# A nanobody interface with ribulose-phosphate 3-epimerase

The target is ribulose-phosphate 3-epimerase from candidate-phyla bacteria.

Target sequence: MGMQVIPAINTISFGEAERQIKQAAEFSNWIHIDVVDGVFAPNVTWGAPEELKLLVASGQPLVANFEIHLMVENPEQVLKSWLEAGLPNEALAKAGAKRIIVHLEAMQDPAYILETCKNYEAEAMLAINPETPTDNLMPYLHEFKYCQTLAVSPGLAGQQFQKPVLEKIKFLRQKFPDVKIEVDGGINLETAKLCKDAGADIIVSASYVFGSPDPKGAYEELVKATSD

Starting nanobody sequence: EVQLVESGGGLVQPGGSLRLSCAASGFTFFIYGMSWVRQAPGKGLEWVATINHLGNRIDYVDSVKGRFTISRDNAKKSLYLQMNSLRAEDTAVYYCAKGYGRIGEFDYRGQGTLVTVSS

All structures and binding outcomes here are computed predictions, not measurements.

## The CDR1 loop

The first design changes the binder's phenylalanine 30 to serine (numbering runs sequentially along each chain, not by an antibody scheme), and predicted affinity falls sharply. Phe30, in CDR1, rests against the target's Pro139 and Tyr140, whose rings make good partners for a flat, nonpolar side chain. With serine, the binder has no reliable modelled position on the target, probably because a small polar group cannot cover that surface. The starting sequence remains the working design, the best so far and the basis for the next substitution.

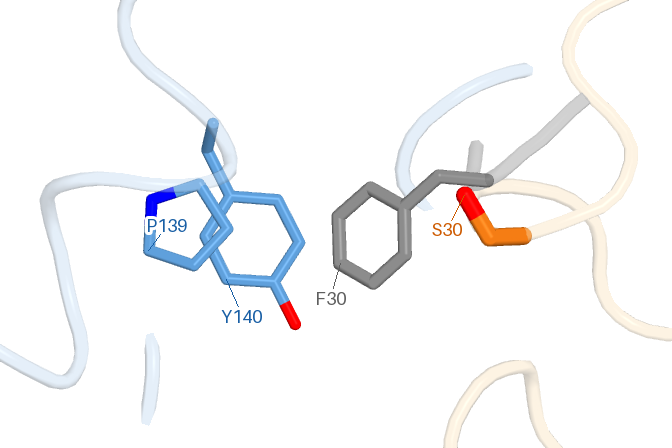
Phenylalanine 30 to serine, with the old side chain in gray, the new one in orange and the target's Pro139 and Tyr140 in blue. Each close-up shows one of several predicted models, with close polar atoms joined by dashes; some don't hold up in repeat predictions, and the text doesn't count them.

## CDR3 and the loops beside it

As a result of two CDR3 substitutions, tyrosine 100 to methionine and isoleucine 103 to leucine, the binder gains predicted affinity. Tyr100 only grazes the target's Asp109, whereas Met100 settles against it. Ile103 has no consistent partner, whereas Leu103 meets the target's Tyr112. Between them, the binder's unchanged Arg102 now lies against the target's Glu76 and Asp109 and forms a salt bridge, a pairing of opposite charges, with Asp109.

A flexible methionine and a differently branched leucine may let the loop fit more closely, though this comparison cannot divide the credit. Both enter the working design.

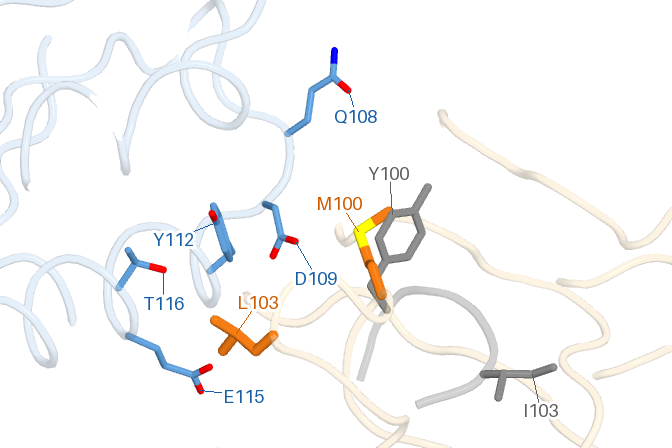
Tyrosine 100 to methionine and isoleucine 103 to leucine, with target residues including Asp109 and Tyr112.

In the design combining arginine 57 to valine in CDR2 with arginine 102 to lysine in CDR3, the modelled interaction is greatly weakened. Arg57 lies along the target's Gln108, which the short valine hardly reaches. Lys102 keeps the positive charge but none of arginine's steady contacts with the target's Glu76, Asp109 and Tyr112, and the binder's Leu103 loses Tyr112 too. Arginine's broad, flat tip may offer something lysine cannot, but either substitution could be responsible. Neither is kept.

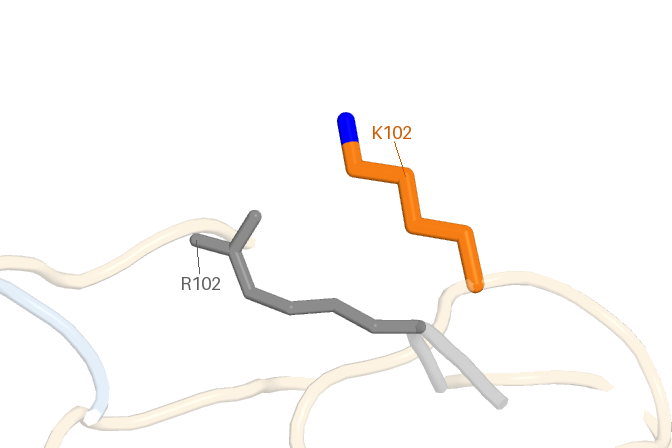
Arginine 102 to lysine, with the old binder laid onto the new pose and no target residue near enough to draw.

The next design returns leucine 103 to isoleucine, and predicted affinity falls. The contact with the target's Tyr112 disappears, and the effect spreads along CDR3: Met100 no longer presses against the target's Asp109, nor Arg102 against Glu76 and Asp109. Leucine and isoleucine have the same atoms, but isoleucine branches closer to the backbone, so shape is the likely cause. This single reversal shows that leucine contributes when Met100 is present, and Leu103 stays.

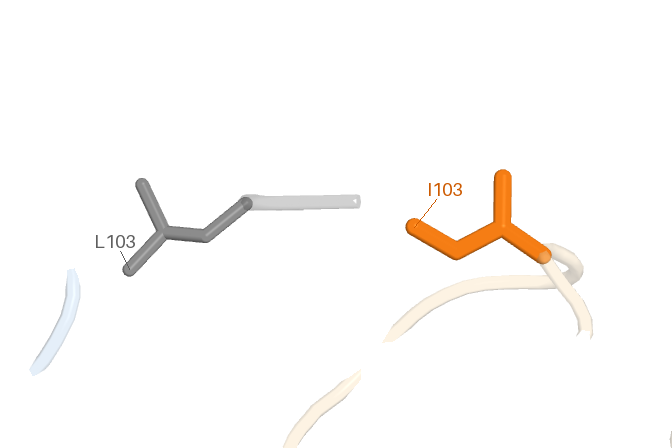
Leucine 103 to isoleucine, with the old binder superimposed on the new pose and no target residue within drawing range.

Changing methionine 100 to asparagine costs predicted affinity. Met100 leans on the target's Asp109, but Asn100 finds no lasting contact. The binder's Arg102 also loses its packing against the target's Glu76 and Asp109, along with the salt bridge. Methionine's flexible, nonpolar chain may help seat this part of CDR3 in a way that a shorter amide does not. The working design keeps Met100.

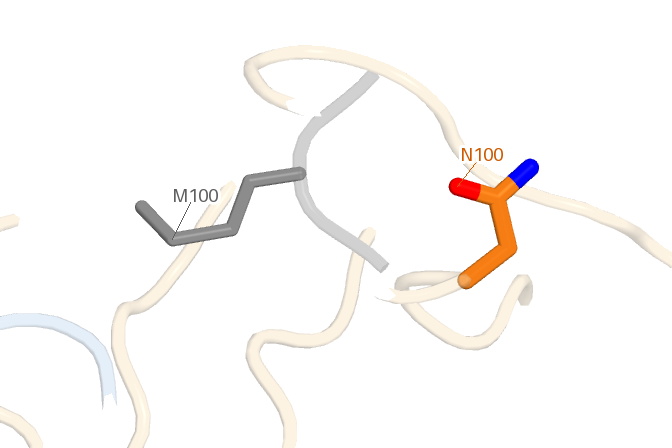
Methionine 100 to asparagine, with the old binder laid onto the new pose and no target residue close enough to show.

In the phenylalanine 30 to aspartate design, back in CDR1, the predicted interaction is much weaker. Where Phe30 covers the target's Pro139 and Tyr140, aspartate yields no dependable bound arrangement. Serine and aspartate both remove a large nonpolar ring, so that shared loss is a simpler explanation than aspartate's charge alone. Phe30 stays.

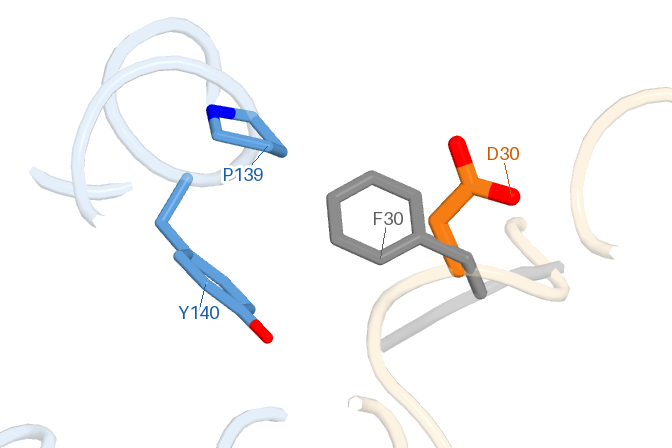
Phenylalanine 30 to aspartate, beside the target's Pro139 and Tyr140.

The binder is next modified in CDR3 by arginine 102 to phenylalanine, and its computed affinity drops steeply. Arg102 touches the target's Glu76, Asp109 and Tyr112 and pairs its charge with Asp109. With phenylalanine, the complex cannot be modelled with confidence. An uncharged, rigid ring is plausibly a poor neighbour for two acidic side chains, and the working design retains Arg102.

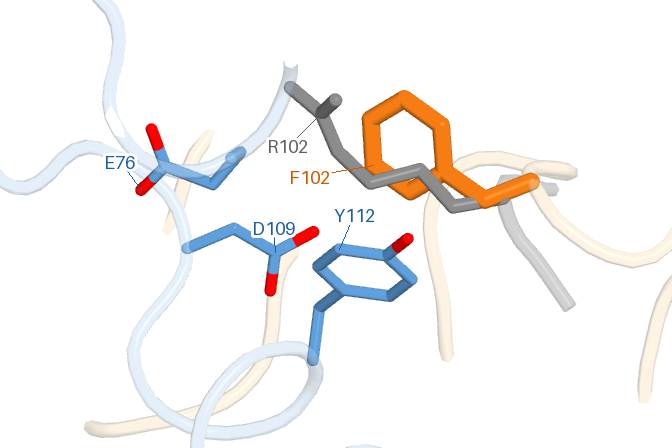
Arginine 102 to phenylalanine, laid onto the earlier design's pose, with the target's Glu76, Asp109 and Tyr112.

## The face formed by CDR1 and CDR2

As a result of threonine 28 to lysine, predicted affinity is neither clearly gained nor lost. Thr28, in CDR1, touches the target's Glu143 and hydrogen-bonds to it. Lys28 keeps the contact and replaces the hydrogen bond with a salt bridge. The new attraction may be offset by the cost of taking charged groups out of water and restraining a long side chain. With no clear advantage to lysine, Thr28 remains.

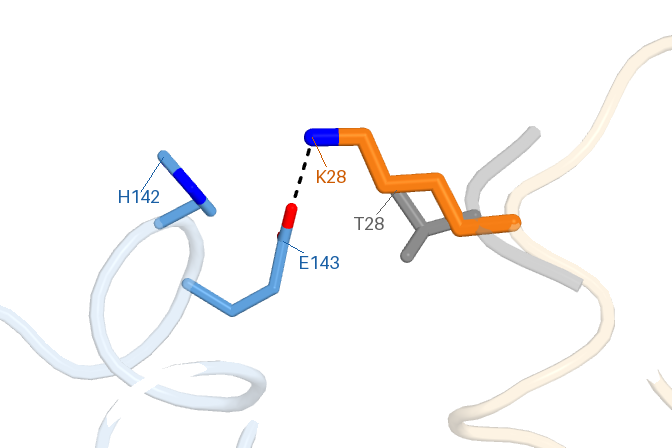
Threonine 28 to lysine, near the target's His142 and Glu143.

In the tyrosine 32 to alanine design, the modelled interaction is strengthened. Tyr32, in CDR1, sits against the target's Ala111 and Glu115 and hydrogen-bonds to Glu115, while Ala32 merely brushes Asp109 and Ala111. The gains appear elsewhere in the binder: Ile31 reaches the target's Tyr140, the backbone of Gly33 hydrogen-bonds to the target's Asp109, and Asn52 meets the target's Gln108.

Removing the bulky ring seems to let CDR1 and CDR2 settle closer. That apparently outweighs a loss in CDR3, where Arg102 gives up its packing against the target's Glu76 and Asp109 and its salt bridge. A residue with good contacts of its own can still hinder its neighbours. Ala32 joins the working design.

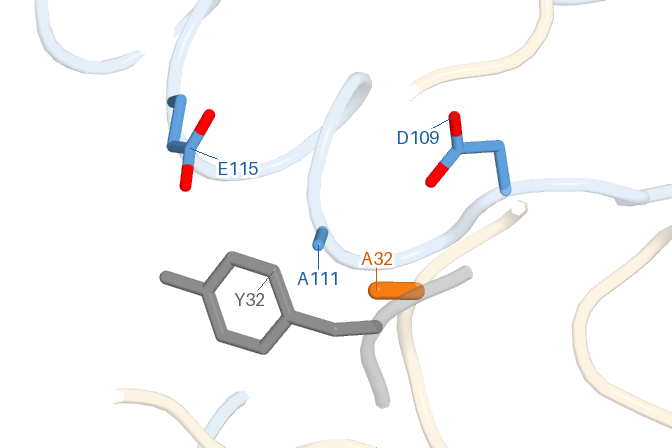
Tyrosine 32 to alanine, with the target's Asp109, Ala111 and Glu115.

In CDR2, the next substitution is histidine 53 to phenylalanine, and predicted affinity rises. Both rings nestle among the target's Met107, Gln108, Pro110 and Tyr140, and both residues make a backbone-to-backbone hydrogen bond with Gln108. Phenylalanine gives up histidine's other hydrogen bonds, to the Gln108 backbone and to Tyr140, and the binder's Phe30 loses touch with the target's Pro139. The contacts alone do not explain the gain, though a larger, more hydrophobic ring may suit this largely nonpolar patch. Phe53 is carried forward.

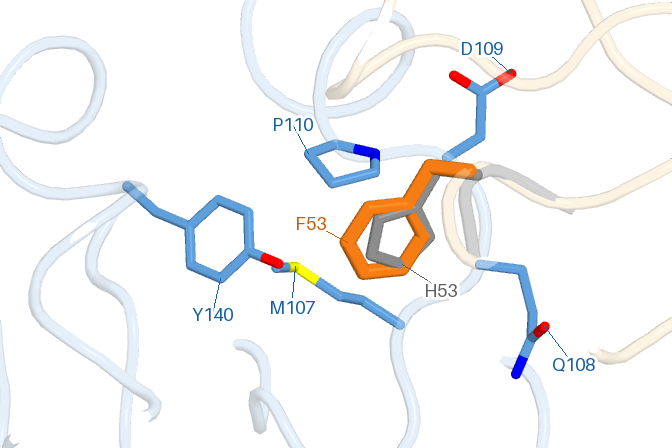
Histidine 53 to phenylalanine, among the target's Met107, Gln108, Asp109, Pro110 and Tyr140.

With isoleucine 31 to threonine, the binder loses predicted affinity. Ile31, in CDR1, fits against the target's Pro110, Ala111, Tyr140 and Glu143, and its backbone hydrogen-bonds to that of Ala111. Threonine preserves that bond and the contacts with Pro110 and Tyr140, but no longer packs against Ala111 or Glu143. It branches as isoleucine does but is smaller and more polar, so it probably fills the space less well. Ile31 stays.

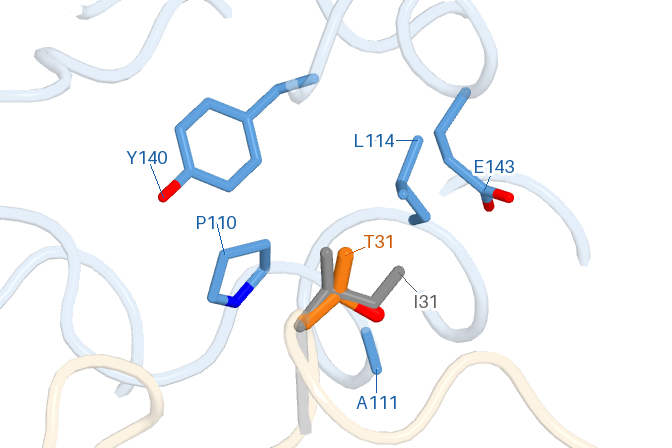
Isoleucine 31 to threonine, with the target's Pro110, Ala111, Leu114, Tyr140 and Glu143.

## Around the target's Gln108, Asp109 and Pro110

In the design pairing glycine 99 to aspartate with methionine 100 to isoleucine, the predicted interaction is severely weakened. In the working design's CDR3, Gly99 lightly touches the target's Asp109, and Met100 lies across Gln108 and Asp109. The altered binder has no trustworthy placement. Asp99 might crowd the loop or repel the target's Asp109, and branched Ile100 might fit less well than methionine, but the effects cannot be separated. Both substitutions are dropped.

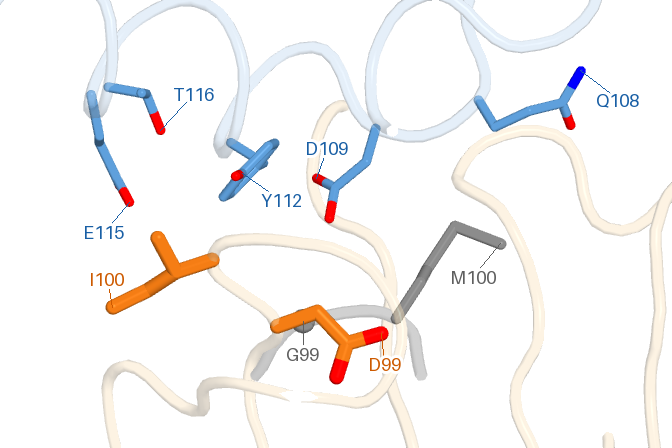
Glycine 99 to aspartate and methionine 100 to isoleucine, laid onto the earlier design's pose, with target residues including Gln108 and Asp109.

When the binder is modified by arginine 57 to lysine, its expected affinity holds about steady. Either side chain extends from CDR2 to lie against the target's Gln108. Both are long, flexible and positively charged, so this position does not seem to need arginine's particular tip. The working design keeps Arg57.

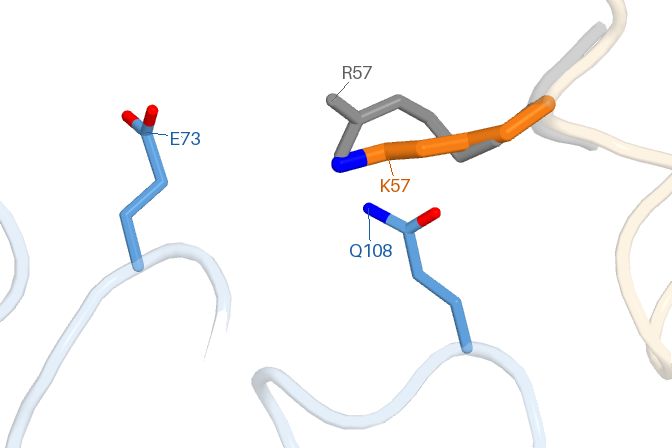
Arginine 57 to lysine, with the target's Glu73 and Gln108.

As a result of isoleucine 31 to valine in CDR1 and phenylalanine 53 to leucine in CDR2, much predicted affinity is lost. Ile31 and Phe53 both bear on the target's Pro110 and Tyr140, and with their replacements no convincing complex emerges. Each substitution preserves hydrophobic character but trims volume, which may leave the shared patch poorly covered. Their separate contributions are unknown, and neither is adopted.

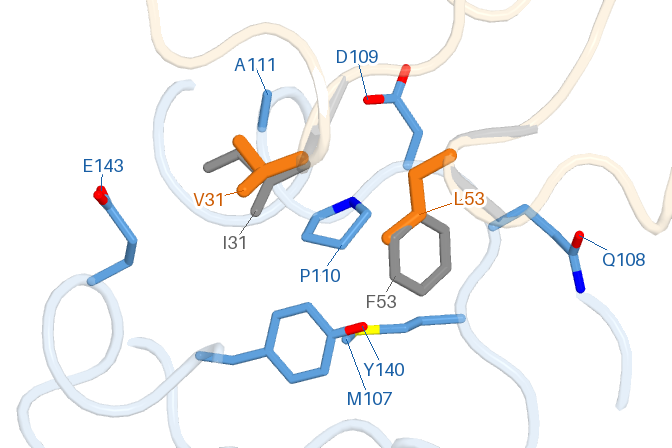
Isoleucine 31 to valine and phenylalanine 53 to leucine, laid onto the earlier design's pose, with target residues including Gln108, Pro110 and Tyr140.

In the isoleucine 31 to asparagine design, the computed interaction is far weaker. Asn31 keeps the backbone bond to the target's Ala111 and adds a hydrogen bond to Glu143, but of isoleucine's packing partners it retains only Pro110. The binder's Phe30 also comes away from the target's Tyr140. Together with the threonine result, this suggests that position 31 needs nonpolar bulk, which an added hydrogen bond does not replace. Ile31 is retained.

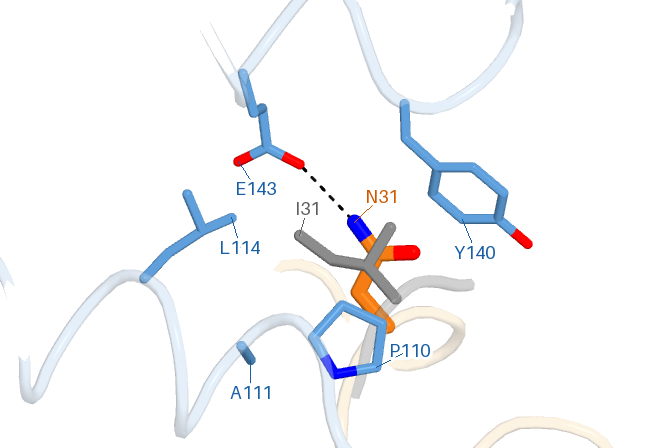
Isoleucine 31 to asparagine, with the target's Pro110, Ala111, Leu114, Tyr140 and Glu143.

The binder is modified in CDR2 by arginine 57 to tyrosine, and predicted affinity falls. Arg57 rests against the target's Gln108, while Tyr57 only skims it. Since lysine maintains this contact and neither valine nor tyrosine does, a long, flexible chain seems to fit best, and positive charge may also help. Arg57 stays.

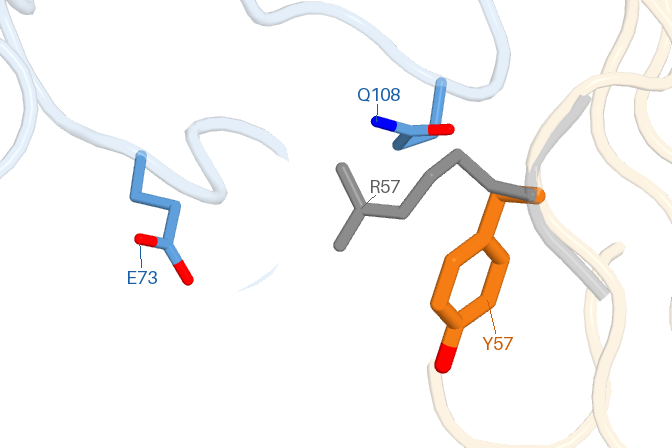
Arginine 57 to tyrosine, with the target's Glu73 and Gln108.

## The whole interface

The best design overall carries tyrosine 32 to alanine, histidine 53 to phenylalanine, tyrosine 100 to methionine and isoleucine 103 to leucine. It is predicted to bind far better than the starting nanobody, and its interface is modelled with confidence.

Final sequence: EVQLVESGGGLVQPGGSLRLSCAASGFTFFIAGMSWVRQAPGKGLEWVATINFLGNRIDYVDSVKGRFTISRDNAKKSLYLQMNSLRAEDTAVYYCAKGMGRLGEFDYRGQGTLVTVSS

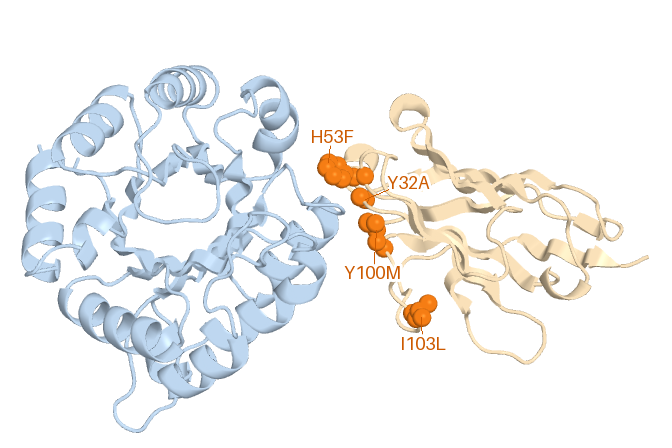
The whole final complex, with the target in pale blue, the binder in pale orange and the side chains that differ from the start as orange spheres.

The predictions favor a binder that covers the target's Pro110 and Tyr140 region with substantial nonpolar side chains: phenylalanine at 30 and 53, and isoleucine at 31. They favor a small residue at 32, which appears to let the binder's Gly33 backbone reach the target's Asp109 and its Asn52 reach Gln108. Long, flexible side chains suit the same stretch of the target, with arginine or lysine at binder position 57 and methionine at 100. The binder's Lys98 adds a salt bridge to the target's Glu115. Leu103 and Arg102 are favored in designs that still carry Tyr32, but neither is among the final interface contacts, so their role there is less certain.

The predictions argue against small polar residues at binder positions 30 and 31, asparagine at 100, and tyrosine at 57 or phenylalanine at 102. They also disfavor shrinking 31 and 53 together, and the pairs Asp99 with Ile100 and Val57 with Lys102. On this surface, they reward close fit and nonpolar coverage more consistently than an extra hydrogen bond or salt bridge.